The binder covers a mostly helical surface on a CBS domain-containing protein from Anaerocolumna. Hydrophobic side chains from the target's last helices fill the middle of this patch, with charged residues along the rim and the C-terminal tail at one end.

Target sequence: MIKAFDIMNTKVLSIGPNASVEEAVKIFSQNKISGLPVVDDNNKLIGILTERDIVVFSSDLHVIPLISSSNWISPYTDVSKISSSKRGYDLISKTQVEKVMTKKLYDVTGDASWYEIVKIMKSGKINHIPVVDNERKLIGIITRTDMLNYMAEHGISE

Starting design, a 66-residue minibinder: PPPLPALSSDDPDVLPIQDIRDFLDYFNRYGPNPEGVDDLAGYRAAVDRMMDRFLDRFYRILERQQ

In silico complex, binder last:
């Protein structure tokens, strides 16, 4: 049976919860990836940060700020004022990963079957599945590309 | 970037290994955020649809072999 250990990429990049969104985006760009496991100082998995998380956070930020001194302002008017603020850009860039990351995790152990992995990817449209050991230490990652690489190398005959 | 590689096989019972390899070569070269793309959202949607097609085929074939 094909397992997470057979598919996973063991050269997994990660980031700390106190790192900035700017640091995460640099890693995404430099490594051509769109998701990054978040680990604590003991390499324990605590979250995952994706490009989608950053987009969602940025959008929520534009809706949330400042009805400040005034006025009953419609959502459309608020968006207009927010988009003119340079402070919003700096805030996003310096925001800690912990505040943006997804904490509801769909991780597996190395013994997880291919069936479980595909089910997770399909059911939640999950593109990045961290692989952990019994102490929840990060040992690998599975992406859709990792699944395709396995198919191209082995087919299904094994 | 050039268009995504065309699929060469419609047979639902066969894993299209060469099509998968061609897609992987393309994606390794251009990535999720290629330069010079006018419609990045459209590009990403097309890539996602292709990956989903391969994964669905993989799932069906492996399920039958159990």
């Amino acid at each position: 049976m094909i397992k997470a250990f057979d598919i996973m990429n063991t050269k997994v990049l990660s980031i700390g919860p106190n790192a900035s969104v700017e640091e995460a985006v640099k890693i995404f760009s430099q490594n051509k990836i769109s998701g990054l496991p978040v680990v604590d100082d003991n390499n324990k998995l605590i979250g995952i940060l994706t490009e989608r998380d950053i987009v969602v956070f940025s959008s929520d930020l534009h809706v949330i700020p400042l009805i400040s001194s005034s006025n009953w302002i419609s959502p459309y008017t608020d968006v207009s004022k927010i988009s003119s603020s340079k402070r919003g850009y700096d805030l996003i860039s310096k925001t800690q990963v912990e505040k943006v990351m997804t904490k509801k995790l769909y991780d597996v152990t190395g013994d997880a079957s291919w069936y479980e992995i595909v089910k997770i990817m399909k059911s939640g449209k999950i593109n990045h599945i961290p692989v952990v050991d019994n102490e929840r230490k990060l040992i690998g990652i599975i992406t859709r590309t990792d699944m395709l690489n396995y198919m191209a190398e082995h087919g299904i005959s094994e | 970037p050039p268009p995504l590689p065309a699929l060469s096989s419609d047979d639902p019972d066969v894993l299209p290994i060469q099509d998968i390899r061609d897609f992987l070569d393309y994606f390794n070269r251009y990535g999720p955020n290629p330069e010079g793309v006018d419609d990045l959202a459209g590009y990403r949607a097309a890539v996602d649809r292709m990956m989903d097609r391969f994964l669905d085929r993989f799932y069906r074939i492996l399920e039958r072999q159990q």

The binder's first helix lies against target L148, M151 and A152, while its second runs from R144 toward W114 and Y115. Edited positions always belong to the binder, and residues numbered above 100 to the target. The structures and every effect on binding are computed, not measured, and reflect how a structure prediction model judges the interface.

## Variant 1: N28P+D52E

N28P+D52E gives a predicted loss against the starting design. N28, in the first helix, only grazes target K32, and D52, in the second, forms a salt bridge with R144. The variant cannot be placed reliably, so its contacts are unknown. Proline may disrupt the helix, but the edits are not separated here.

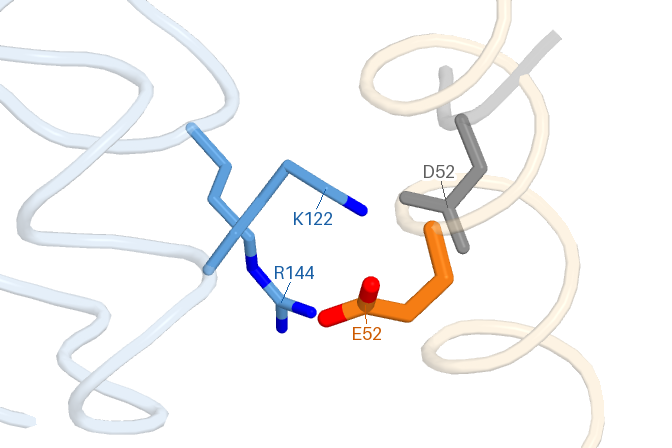
D52E near target K122 and R144, with the old side chain gray, the new one orange and target residues blue. In every panel, a dashed line is a polar contact in that particular model; the discussion ignores those that don't recur across predictions.

## Variant 2: I20V

With I20V, predicted affinity is about unchanged. Isoleucine in the first helix touches L148 and M151, whereas the shorter valine keeps only L148. The missing methyl group seems dispensable, and the starting design remains the running best.

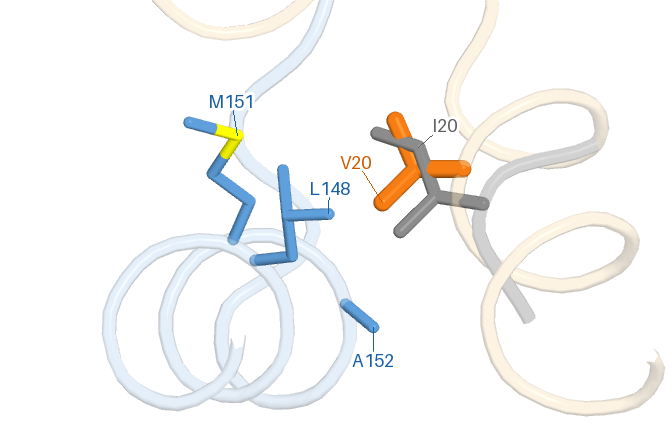
I20V with target L148, M151 and A152.

## Variant 3: F54L+Y59F

F54L+Y59F brings a predicted gain and becomes the running best. Both sit in the second helix. Leucine at 54 keeps the contact with L148, which binder L55 now shares. F59 gives up tyrosine's hydrogen bond to Y115, stays against W114, Y115 and V118, and adds K122. A nonpolar ring may suit this largely hydrophobic spot, though either edit could be responsible.

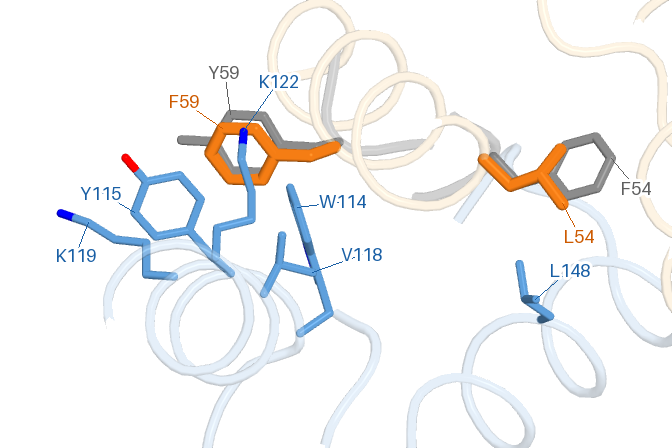
Y59F and F54L with target W114, Y115, V118, K119, K122 and L148.

## Variant 4: L24M+D48N

Predicted affinity decreases with L24M+D48N. In the first helix, methionine keeps leucine's contact with L148 but exchanges N149 for T145. In the second, neutral asparagine reduces D48's salt bridge with R144 to a hydrogen bond. Weaker charge pairing and altered packing are both plausible causes.

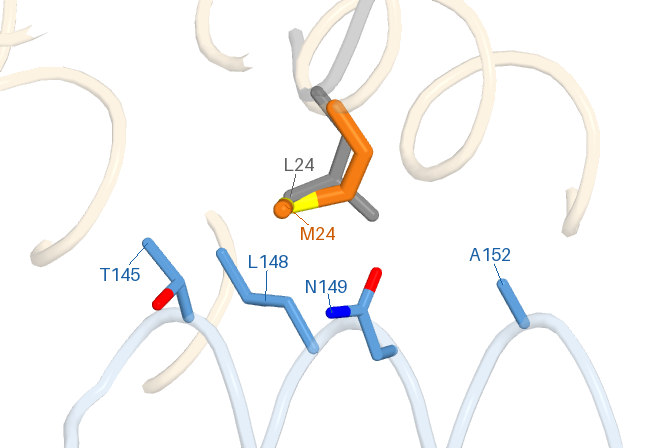
L24M with target T145, L148, N149 and A152.

## Variant 5: L55E

L55E causes a large predicted loss. Leucine sits at the center of the second helix's binding face, against R144, M147 and L148, and with glutamate no dependable binding pose emerges. Burying a charge among hydrophobic side chains probably costs more than the nearby arginine can repay.

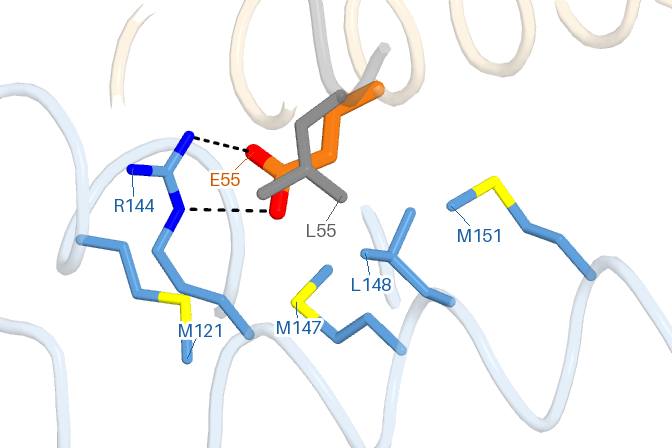
L55E with target M121, R144, M147, L148 and M151.

## Variant 6: M51Q

For M51Q, the result is a predicted loss. Glutamine rests against R144 as methionine does and adds a hydrogen bond to T145, but binder D48 loses its salt bridge with R144. The new bond apparently cannot make up for that and for the reduced nonpolar surface.

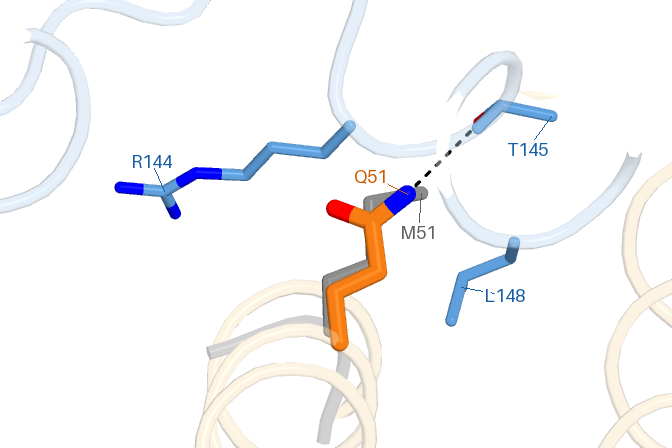
M51Q with target R144, T145 and L148.

## Variant 7: L24Y+Q66F

L24Y+Q66F sharply decreases predicted affinity. In the running best, L24 lies against L148 and N149, and the terminal Q66 touches W114. The variant's placement is too uncertain to read contacts from. Tyrosine may crowd the target helix, but the new phenylalanine could also contribute.

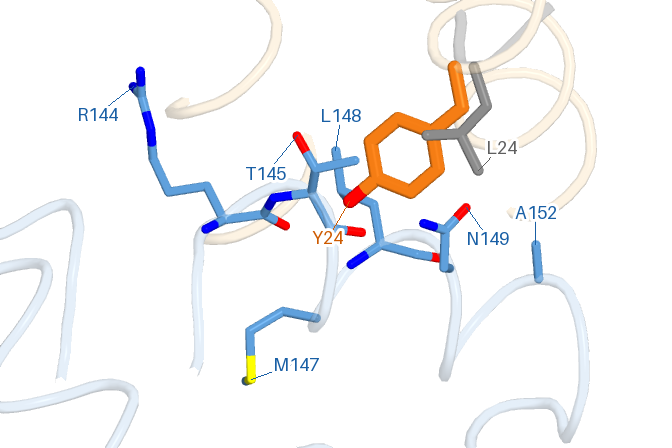
L24Y, laid onto the earlier design's pose, with target R144, T145, M147, L148, N149 and A152.

## Variant 8: L24W+F59V

A large predicted loss follows L24W+F59V. Tryptophan reaches T145, N149 and A152 but leaves L148, as does binder I20. Valine at 59 keeps W114 and V118 while losing Y115 and K122. One side chain may be too bulky and the other too small.

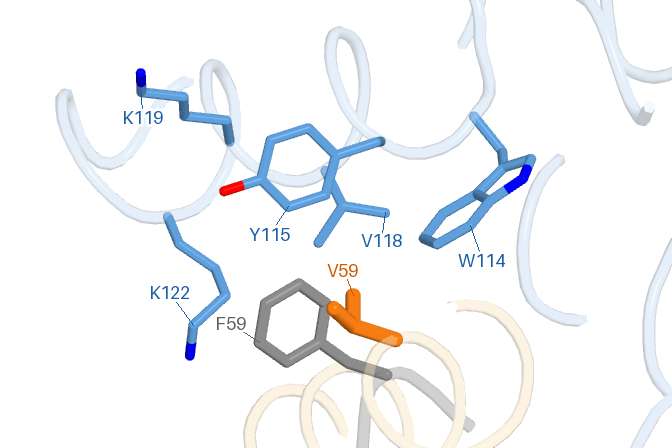
F59V with target W114, Y115, V118, K119 and K122.

## Variant 9: D52E

D52E alone leaves predicted affinity essentially level and is not kept. The longer glutamate only brushes R144, so aspartate's salt bridge appears expendable. In hindsight, this points to N28P as the likelier problem in variant 1, although the background differs.

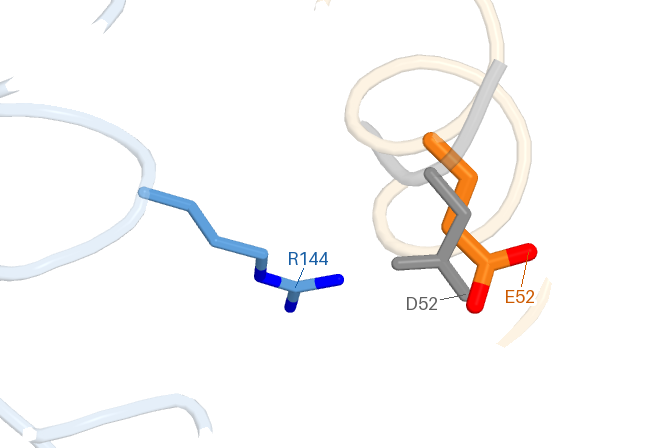
D52E with target R144.

## Variant 10: F58M

Predicted affinity increases with F58M, which joins the running best. Methionine in the second helix keeps the ring's contacts with M147 and M151 and lets go of I156. Binder L62 replaces I20 against M151. A flexible side chain may fit the target's methionines more comfortably than a rigid ring.

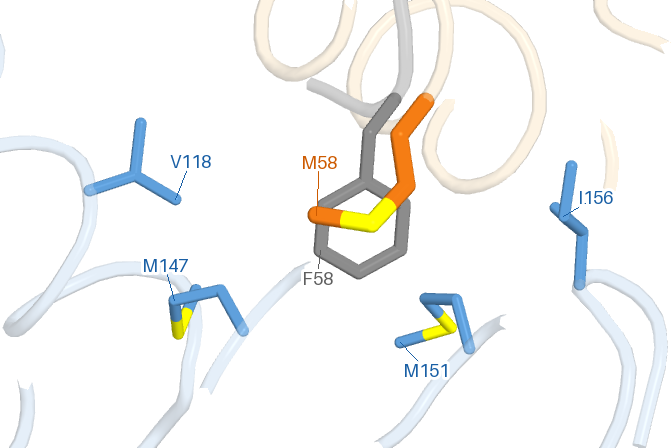
F58M with target V118, M147, M151 and I156.

## Variant 11: L55F

L55F yields a predicted loss. The ring retains leucine's partners and extends to V118 and M121, but binder M58 parts from M147 and F59 from W114. The extra bulk seems to displace its neighbors. Together with L55E, this suggests that the site needs both a nonpolar side chain and a moderate size.

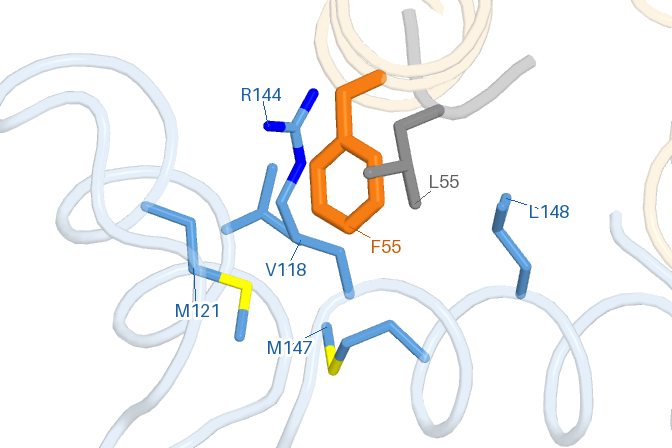
L55F with target V118, M121, R144, M147 and L148.

## Variant 12: I20M+D48W

With I20M+D48W, predicted affinity decreases steeply. Methionine spreads beyond L148 to M151, A152 and I156. Tryptophan lies against N127 and R144 but cannot form aspartate's salt bridge. As in variant 4, removing the charge at 48 accompanies a loss, though neither variant isolates it.

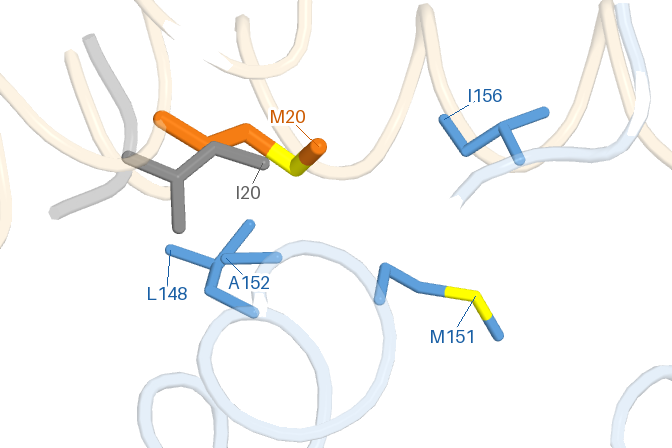
I20M with target L148, M151, A152 and I156.

## Variant 13: L24H+E63D

The pair L24H+E63D produces a large predicted loss. Histidine hydrogen-bonds to N149 and touches A152, abandoning T145 and L148. Late in the second helix, D63 trades glutamate's contact with W114 for a hydrogen bond to Y115. The binder shifts, and its I20 and L55 also leave L148. The new polar bonds appear to be a poor exchange for that hydrophobic packing.

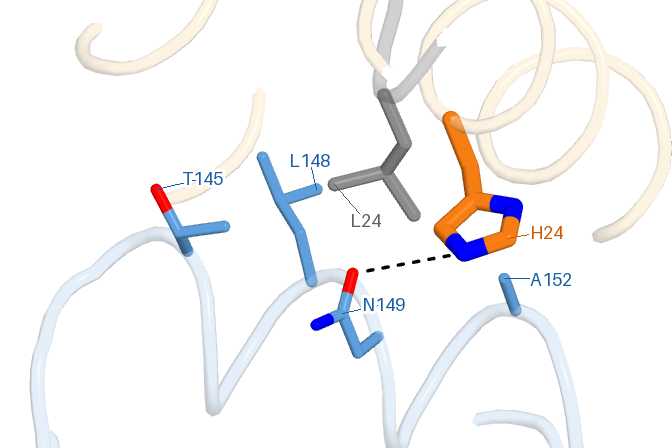
L24H with target T145, L148, N149 and A152.

## Variant 14: R29E+M58F

R29E+M58F registers a predicted loss. In the first helix, R29 has a backbone hydrogen bond to target K32, while glutamate makes no lasting contact. The restored F58 swaps M147 for I156, and binder L62 leaves M151. Undoing variant 10 probably contributes, and the charge reversal may too.

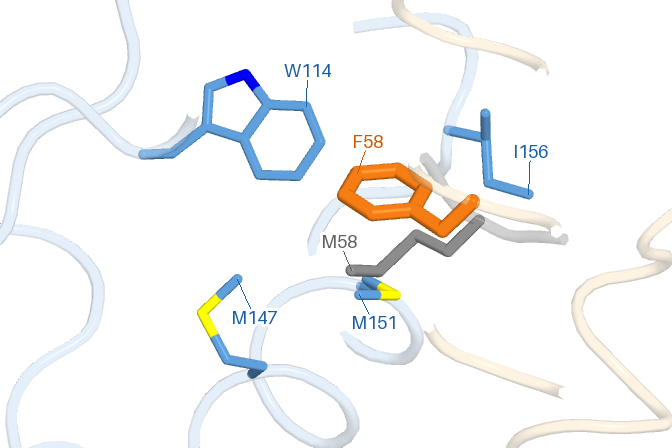
M58F with target W114, M147, M151 and I156.

## Variant 15: I20V+M51Y

I20V+M51Y increases predicted affinity, and both edits enter the running best. V20 touches M151 as well as L148. Tyrosine keeps methionine's contacts with R144 and T145, reaches L148 and hydrogen-bonds to T145. Since I20V was neutral earlier, M51Y is the likelier source of the gain. Glutamine also bonds to T145 yet fares worse, so the ring's packing probably matters.

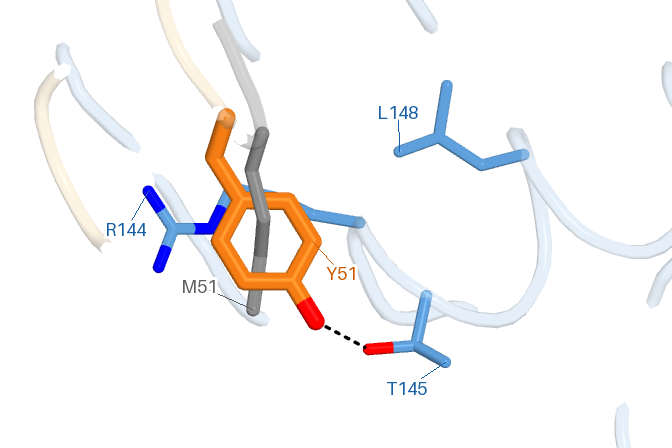
M51Y with target R144, T145 and L148.

## Variant 16: A6P+P32Y

A6P+P32Y results in a large predicted loss. Both are loop positions with no persistent target contact in the running best. P6 stays clear, Y32 gains a hydrogen bond to R144, and binder L55 loses V118. These small changes hardly explain the drop, which might instead reflect altered loop conformations.

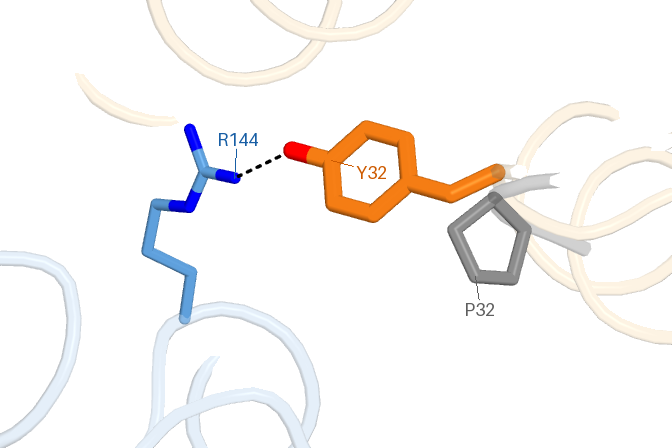
P32Y with target R144.

## Variant 17: R29E

On its own, R29E greatly decreases predicted affinity. R29 has no regular target partner in this design, and glutamate just grazes target K32. Farther away, binder L55 loses V118, and F59 loses K119 and K122. The local contacts do not explain the outcome, so an indirect effect is possible.

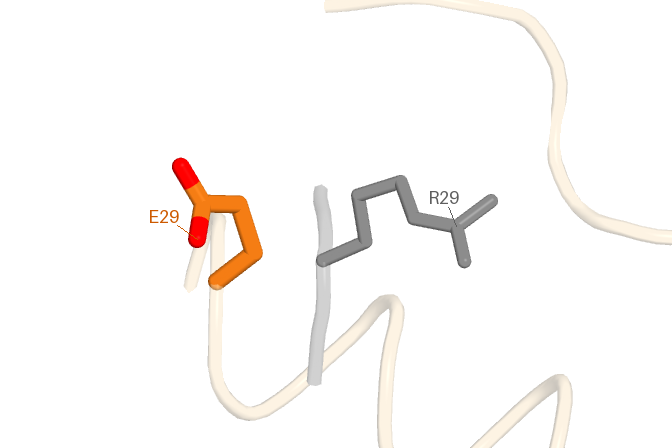
R29E, with no target residue close enough to be drawn.

## The overall best

Variant 15 is the best design, carrying I20V+M51Y+F54L+F58M+Y59F. It shows a large predicted gain over the start, and its interface is modelled with confidence.

Final sequence: PPPLPALSSDDPDVLPIQDVRDFLDYFNRYGPNPEGVDDLAGYRAAVDRMYDRLLDRMFRILERQQ

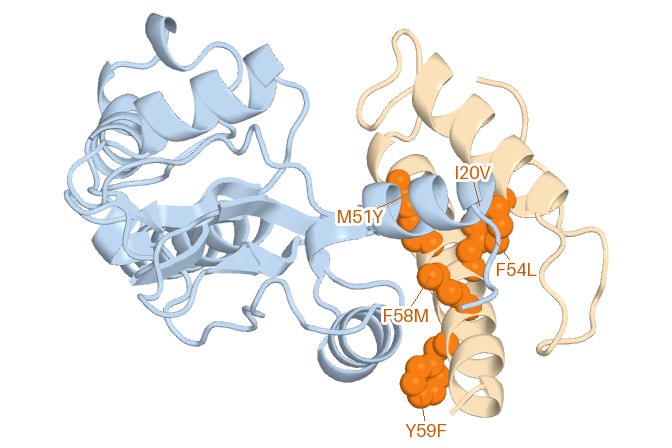
The final complex, with the target pale blue, the binder pale orange and side chains that differ from the start as orange spheres.

## What this target wants

The predictions favor a close-fitting hydrophobic face over target M147, L148 and M151. That means valine or isoleucine at binder position 20, leucine at 24 and 55, and flexible methionine at 58. Leucine at 54 and phenylalanine at 59 are favored as a pair, with the ring lying across Y115, V118, K119 and K122. Tyrosine appears to suit 51, where it combines packing with a hydrogen bond to T145.

At the rim, the predictions favor keeping D48 opposite R144, while 52 accepts either acidic residue. Binder R44 and D56 pair with target E51 and K122, but neither is tested.

The clearest edits to avoid are glutamate or phenylalanine at 55, glutamine at 51 and glutamate at 29. Every replacement of L24 also accompanies a predicted loss, always alongside another edit, as do the variants that add or remove a proline. Extra contacts or hydrogen bonds are not enough by themselves, and the favored designs preserve the packing around target L148.